Engineer: The target is a histidine phosphatase family protein from Betaproteobacteria: MKKLFLIRHAKSDHHTAPSDEERPLNDRGIREATKMGRRLAKKNPRPDLLVSSPAVRAMTTARIIAQEMGYQLTDIAVNDTLYDAETSDILMVVRNLDDQANVVMMFGHNPGLTDLVHDIWPPITHLPTCAVAEFSFEIDSWSKIGSVAPINVALISPKEE

The starting design is a 63-residue minibinder: SRRRRGLGPAGRRARRRRLLRAEIEVLIKAVEKLREENPKDDPEARRQIRAFLEIIDVLMEML

This is the structural model for those sequences.
Amino acid sequence: MKKLFLIRHAKSDHHTAPSDEERPLNDRGIREATKMGRRLAKKNPRPDLLVSSPAVRAMTTARIIAQEMGYQLTDIAVNDTLYDAETSDILMVVRNLDDQANVVMMFGHNPGLTDLVHDIWPPITHLPTCAVAEFSFEIDSWSKIGSVAPINVALISPKEE
Amino acid sequence: SRRRRGLGPAGRRARRRRLLRAEIEVLIKAVEKLREENPKDDPEARRQIRAFLEIIDVLMEML
């Protein structure tokens, strides 16, 4: 059993940062990441690995959610490939995850993230900011992602349950 | 993303520190806003402030 959470970073500020990578979450983004972290924590997901884009908006989302779940903040893996990644790059990262990790949360950006979620499960057509798409697969290797359908799918977002 | 070529180890460390400081700054501002907008004895605001201060402490140790 492998469980994959694909998480779009929370809402960010567009105008004040020295670089795109440094653009911070705005006030709404902070509130929504906190809300989603608490909702995820209630499910007691027990993630083995959190991995994020290096962008401040993605990392801050990941840290807020990790804090709510009691995941060690210094253990969050940073993967440069996830920064503004195309769908095929995100899929490559997923397929190369350590097979000893059974529950993985991955933080990234649209449009690549939405497109991957849609490819896995066509009924989902869009990820709003801070949406969490949860997929369960009856597989023993991440290399099978993209070739098998999930056995369970859930989508939550700040405005939707 | 396509412009990340050419950073050596020192450049990557400097970039990492800049991103980390930016994370800390946004959380400091979030704490300040919570203090300004909420009564001092609001239990939800106090819980949220504590959570953010804990993150800030960890990130400061990573600098």

Where does it sit?

Analyst: Its two helices cover a mostly helical patch of the target, where nonpolar P24, I30, V56, I64 and L73 lie among charged residues such as E21, D27, R38, R63 and D80. All structures and outcomes here are computed, and none is verified by measurement.

Engineer: Determine whether predicted binding rises after I55->S in the binder.

Analyst: No, it falls sharply. I55, on helix 2, rests against the target's R63, I64, Q67 and L73. With serine, no reliable pose emerges, probably because a small polar side chain cannot fill that space.

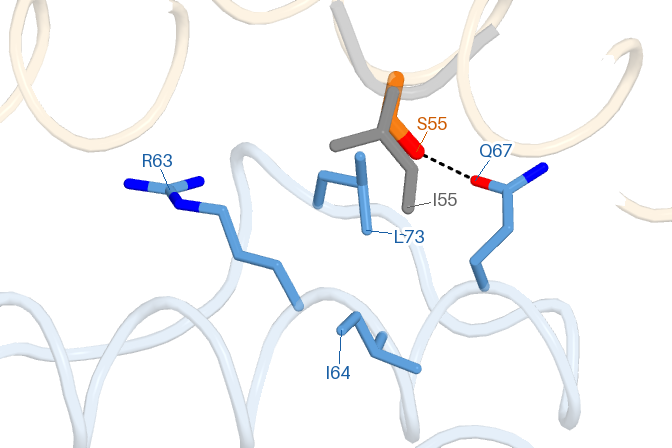
I55->S beside target R63, I64, Q67 and L73, with the old side chain gray, the new one orange and target residues blue. These views use one predicted model apiece and draw its polar contacts as dashes; a bond that most other predictions lack is treated as absent in the text.

Engineer: Is the F52->L variant predicted to bind more strongly?

Analyst: No, it appears comparable. Leucine at this helix 2 position keeps phenylalanine's contacts with target I30 and I64, so the ring seems dispensable.

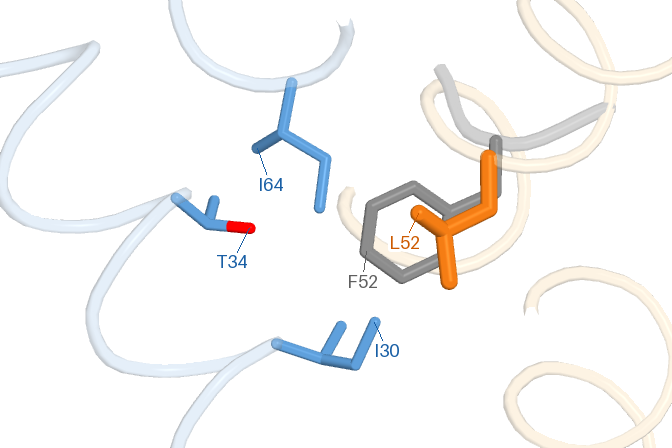
F52->L near target I30, T34 and I64.

Engineer: Would you expect A22->N to destabilise the complex?

Analyst: Yes, it is likely destabilised. A22, on helix 1, lies against target V56, and asparagine leaves the binder's placement uncertain. A larger, polar group may fit poorly against valine.

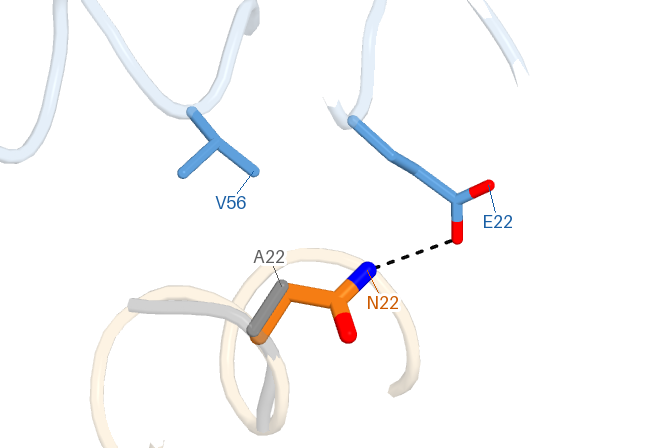
A22->N near target E22 and V56.

Engineer: Is the Q48->D variant a stronger or weaker binder than the running best?

Analyst: Stronger, by prediction, so it becomes the running best. On helix 2, glutamine touches target T34 and hydrogen-bonds to R38. Aspartate forms a salt bridge with R38 instead, and that charge pairing plausibly helps. The binder's R16 also gains a bridge to target D80, and its L27 meets T60.

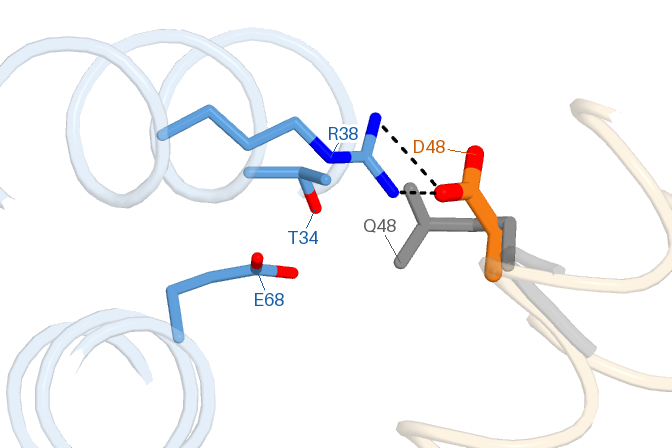
Q48->D near target T34, R38 and E68.

Engineer: Determine whether predicted binding rises after S1->E.

Analyst: No, it stays flat. Neither residue makes lasting target contact from the binder's opening loop.

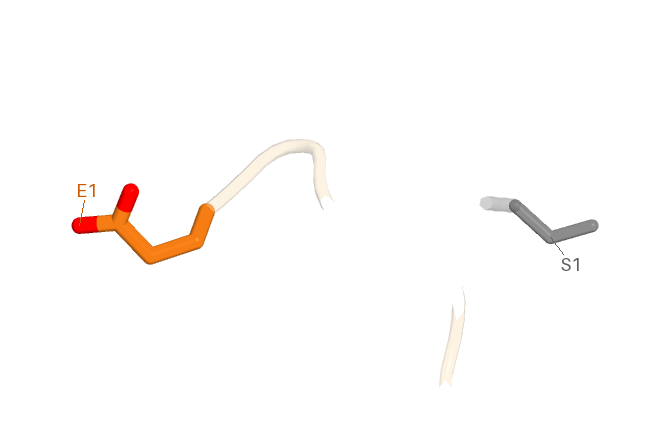
S1->E, with the old binder overlaid on the new pose and no target residue near enough to draw.

Engineer: Is the V26->Y variant predicted to bind more strongly?

Analyst: No, it appears to bind much more weakly. Tyrosine keeps valine's contact from helix 1 to target P24. But despite new polar contacts elsewhere, the binder's A22 leaves target V56, and its L27 leaves T60 and I64. The bulky ring may displace the helix.

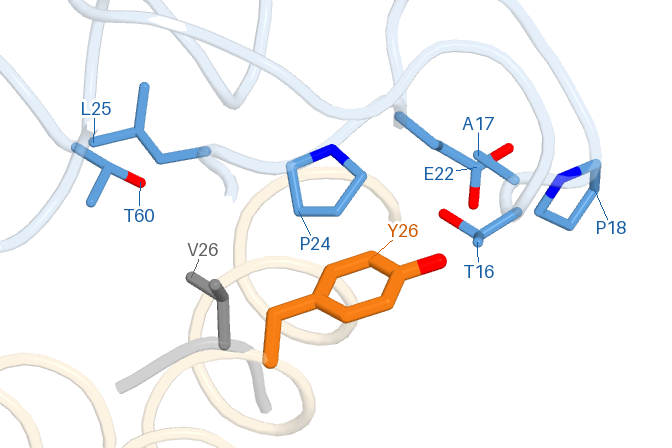
V26->Y near target P18, E22, P24, L25 and T60.

Engineer: Would you expect V26->A to destabilise the complex?

Analyst: Yes, likely by a lot. Alanine hardly reaches target P24, and the binder's A22 and L27 again lose packing. With larger and smaller residues both losing, valine's size seems to matter.

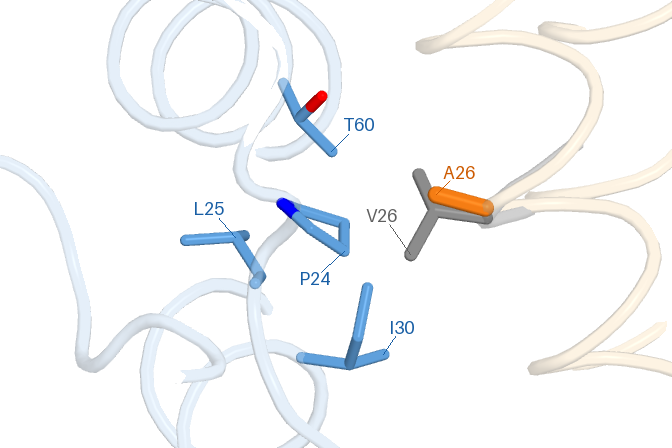
V26->A near target P24, L25, I30 and T60.

Engineer: Is the R3->P variant stronger or weaker than the running best?

Analyst: Neither, it is predicted to be about on par. This loop position has no persistent hold on the target with either residue.

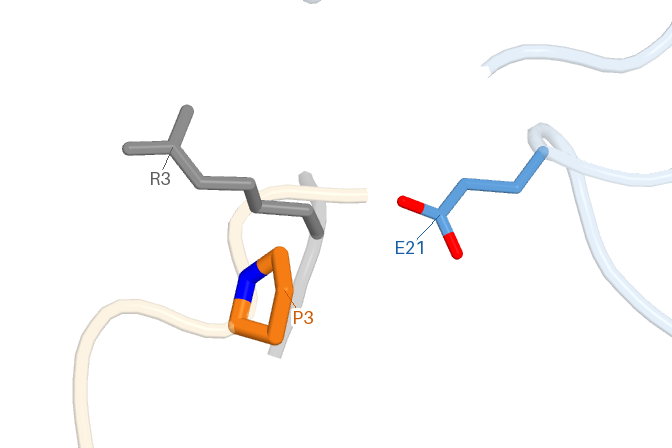
R3->P near target E21, with the old binder overlaid on the new pose.

Engineer: Determine whether predicted binding rises after F52->D.

Analyst: Yes, it rises, and the running best now carries Q48->D + F52->D. Position 52 trades packing on target I30 and I64 for a salt bridge with R31, which the binder's D48 and L34 now also reach. Acidic groups plausibly suit this arginine-bearing stretch, although the binder's R16 loses its bridge to D80.

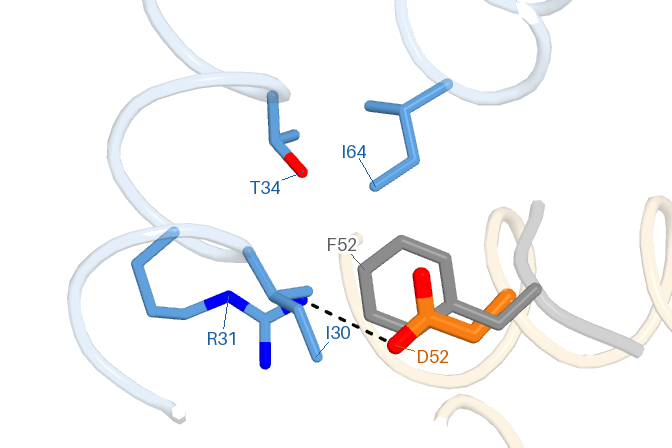
F52->D near target I30, R31, T34 and I64.

Engineer: Is the D48->Q variant predicted to bind more strongly?

Analyst: No, it appears to bind far more weakly. Restoring glutamine exchanges salt bridges with target R31 and R38 for a hydrogen bond to T34, and helix 1 loses some packing. Both directions of this swap suggest that the negative charge matters.

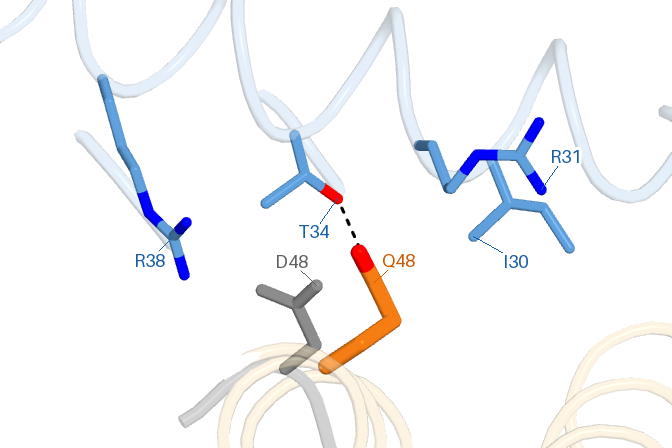
D48->Q near target I30, R31, T34 and R38.

Engineer: Would you expect R15->F to destabilise the complex?

Analyst: Yes, it is likely destabilised severely. R15, on helix 1, forms salt bridges with target E21 and D80, while phenylalanine yields no dependable pose. Its ring offers those acids no polar partner, which may be why.

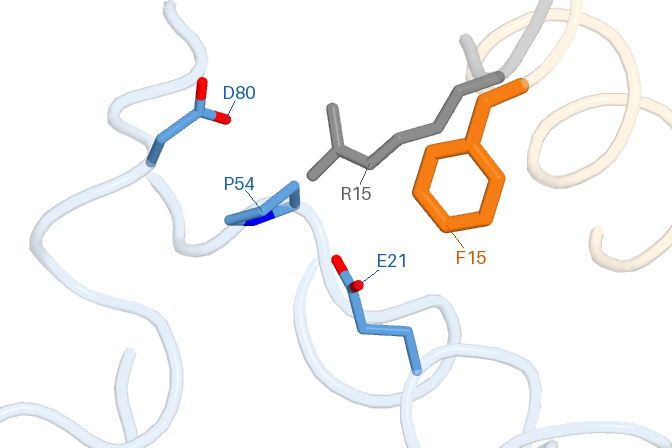
R15->F near target E21, P54 and D80.

Engineer: Is the A30->M variant stronger or weaker than the running best?

Analyst: Stronger, as modelled, and it joins both aspartates in the running best. On helix 1, alanine touches only target I30, whereas methionine spreads across D27, I30 and R31. Its long, flexible side chain probably fills spare room. Target R31 also switches partners, leaving the binder's L34, D48 and D52 to pair with E37.

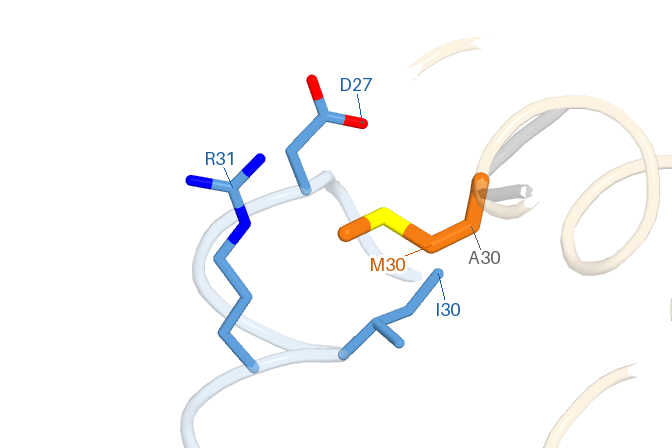
A30->M near target D27, I30 and R31.

Engineer: Determine whether predicted binding rises after L59->F.

Analyst: No, it falls steeply. L59, on helix 2, leans on target R63, and phenylalanine leaves no trustworthy pose. The rigid ring may be too large there.

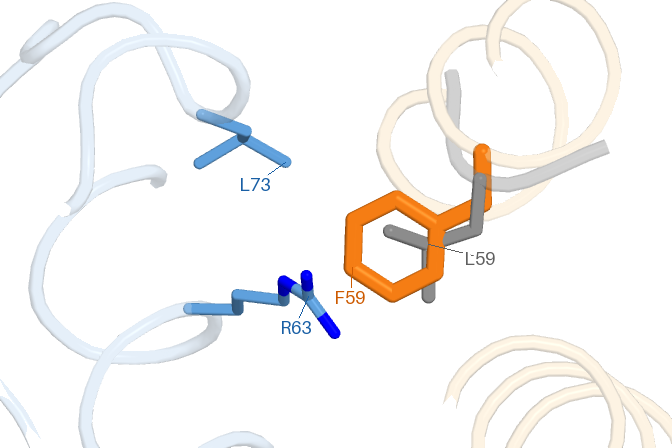
L59->F near target R63 and L73.

Engineer: Is the R15->Y variant predicted to bind more strongly?

Analyst: No, it appears comparable. Tyrosine gives up both salt bridges but lies against target E21 and hydrogen-bonds to it, while the binder's R4 gains a bridge to E21. The hydroxyl may supply what phenylalanine lacks, though that comparison is imperfect because this variant also carries M30.

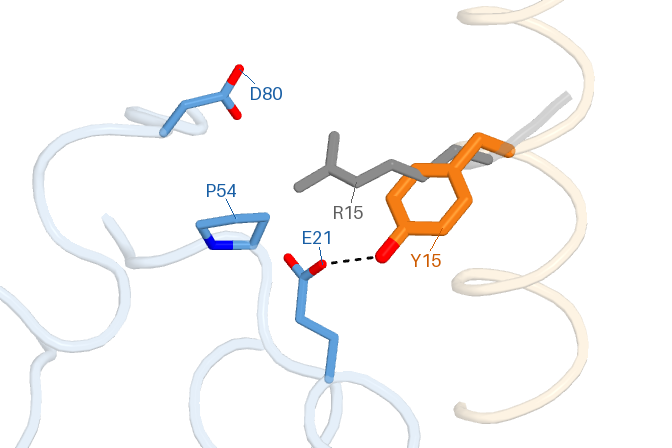
R15->Y near target E21, P54 and D80.

Engineer: Would you expect I55->L to destabilise the complex?

Analyst: Yes, it is likely destabilised. Leucine keeps target R63 but misses I64, Q67 and L73, and the binder's A22 and E23 slip off V56. Since leucine and isoleucine are equally large, branching seems to count as well as bulk.

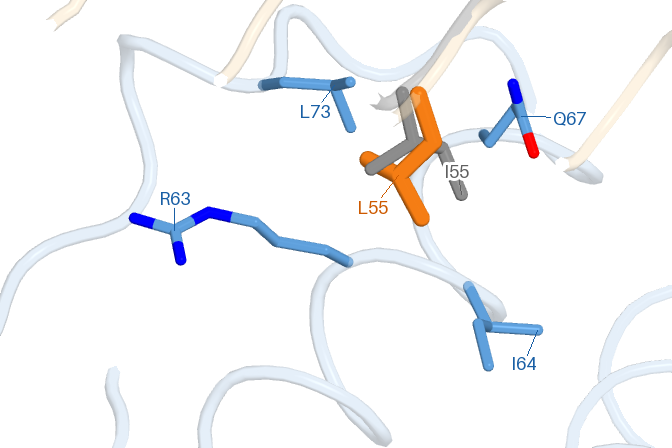
I55->L near target R63, I64, Q67 and L73.

Engineer: Is the D52->Y variant stronger or weaker than the running best?

Analyst: Neither, the prediction puts it about level. With M30 present, D52 has no stable target contact. Tyrosine nestles against target I30 and I64 and hydrogen-bonds to T34, but the binder's A22 and E23 lose V56, so gains and losses may cancel.

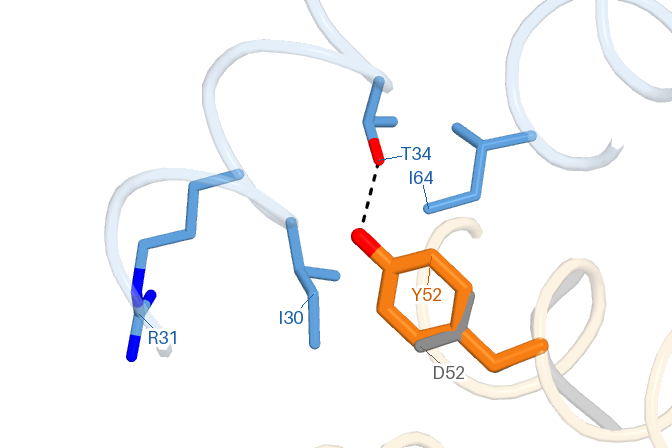
D52->Y near target I30, R31, T34 and I64.

Engineer: Determine whether predicted binding rises after M62->E.

Analyst: No, it stays flat. Methionine, at the end of helix 2, rests on target T74, which glutamate only grazes. Helix 1 sheds some packing on target P54 and V56 while its E23 gains a hydrogen bond to T60. The T74 contact seems expendable.

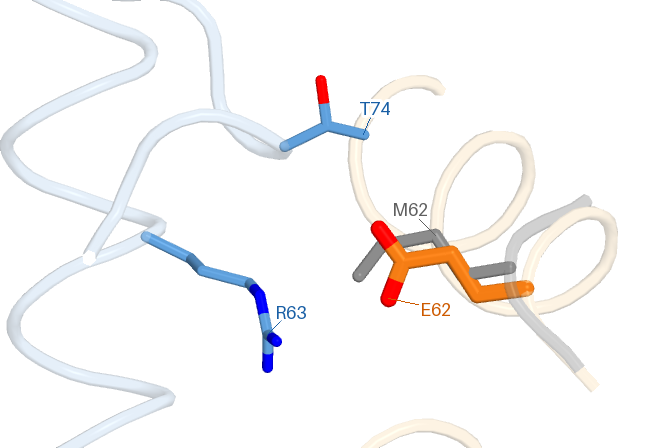
M62->E near target R63 and T74.

Engineer: Which design comes out best overall?

Analyst: The one with A30->M + Q48->D + F52->D, which has a confidently modelled interface and is predicted to bind far better than the start: SRRRRGLGPAGRRARRRRLLRAEIEVLIKMVEKLREENPKDDPEARRDIRADLEIIDVLMEML

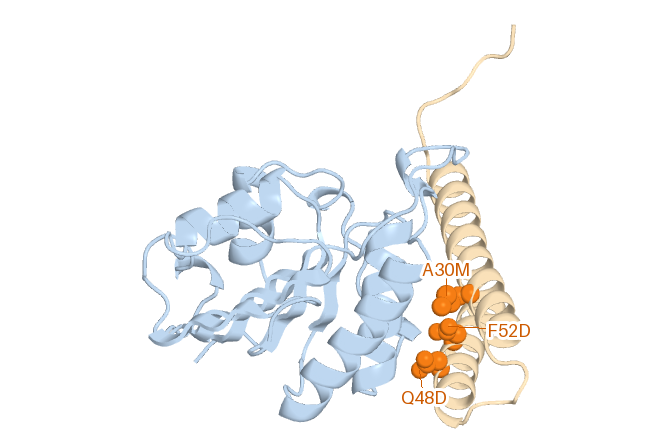
The final complex, with the target pale blue, the binder pale orange and the side chains that differ from the start as orange spheres.

Engineer: What does this target want from a binder?

Analyst: The predictions favor closely fitted nonpolar side chains along both helices: a small A22 against target V56, V26 on P24, the longer M30 across D27, I30 and R31, I55 among R63, I64, Q67 and L73, and L59 on R63.

Around that packing, they favor polar partners for the target's charges: aspartate at binder position 48 for R38, and arginine at 15 for E21 and D80, with tyrosine a comparable substitute. Position 52 is more flexible. Aspartate improves on phenylalanine there, but once M30 is present, tyrosine does about as well. Positions 1, 3 and 62 tolerate the mutations tried.

The predictions argue against asparagine at 22, shrinking or enlarging V26, glutamine at 48, phenylalanine at 15 or 59, and replacing I55 with serine or even leucine.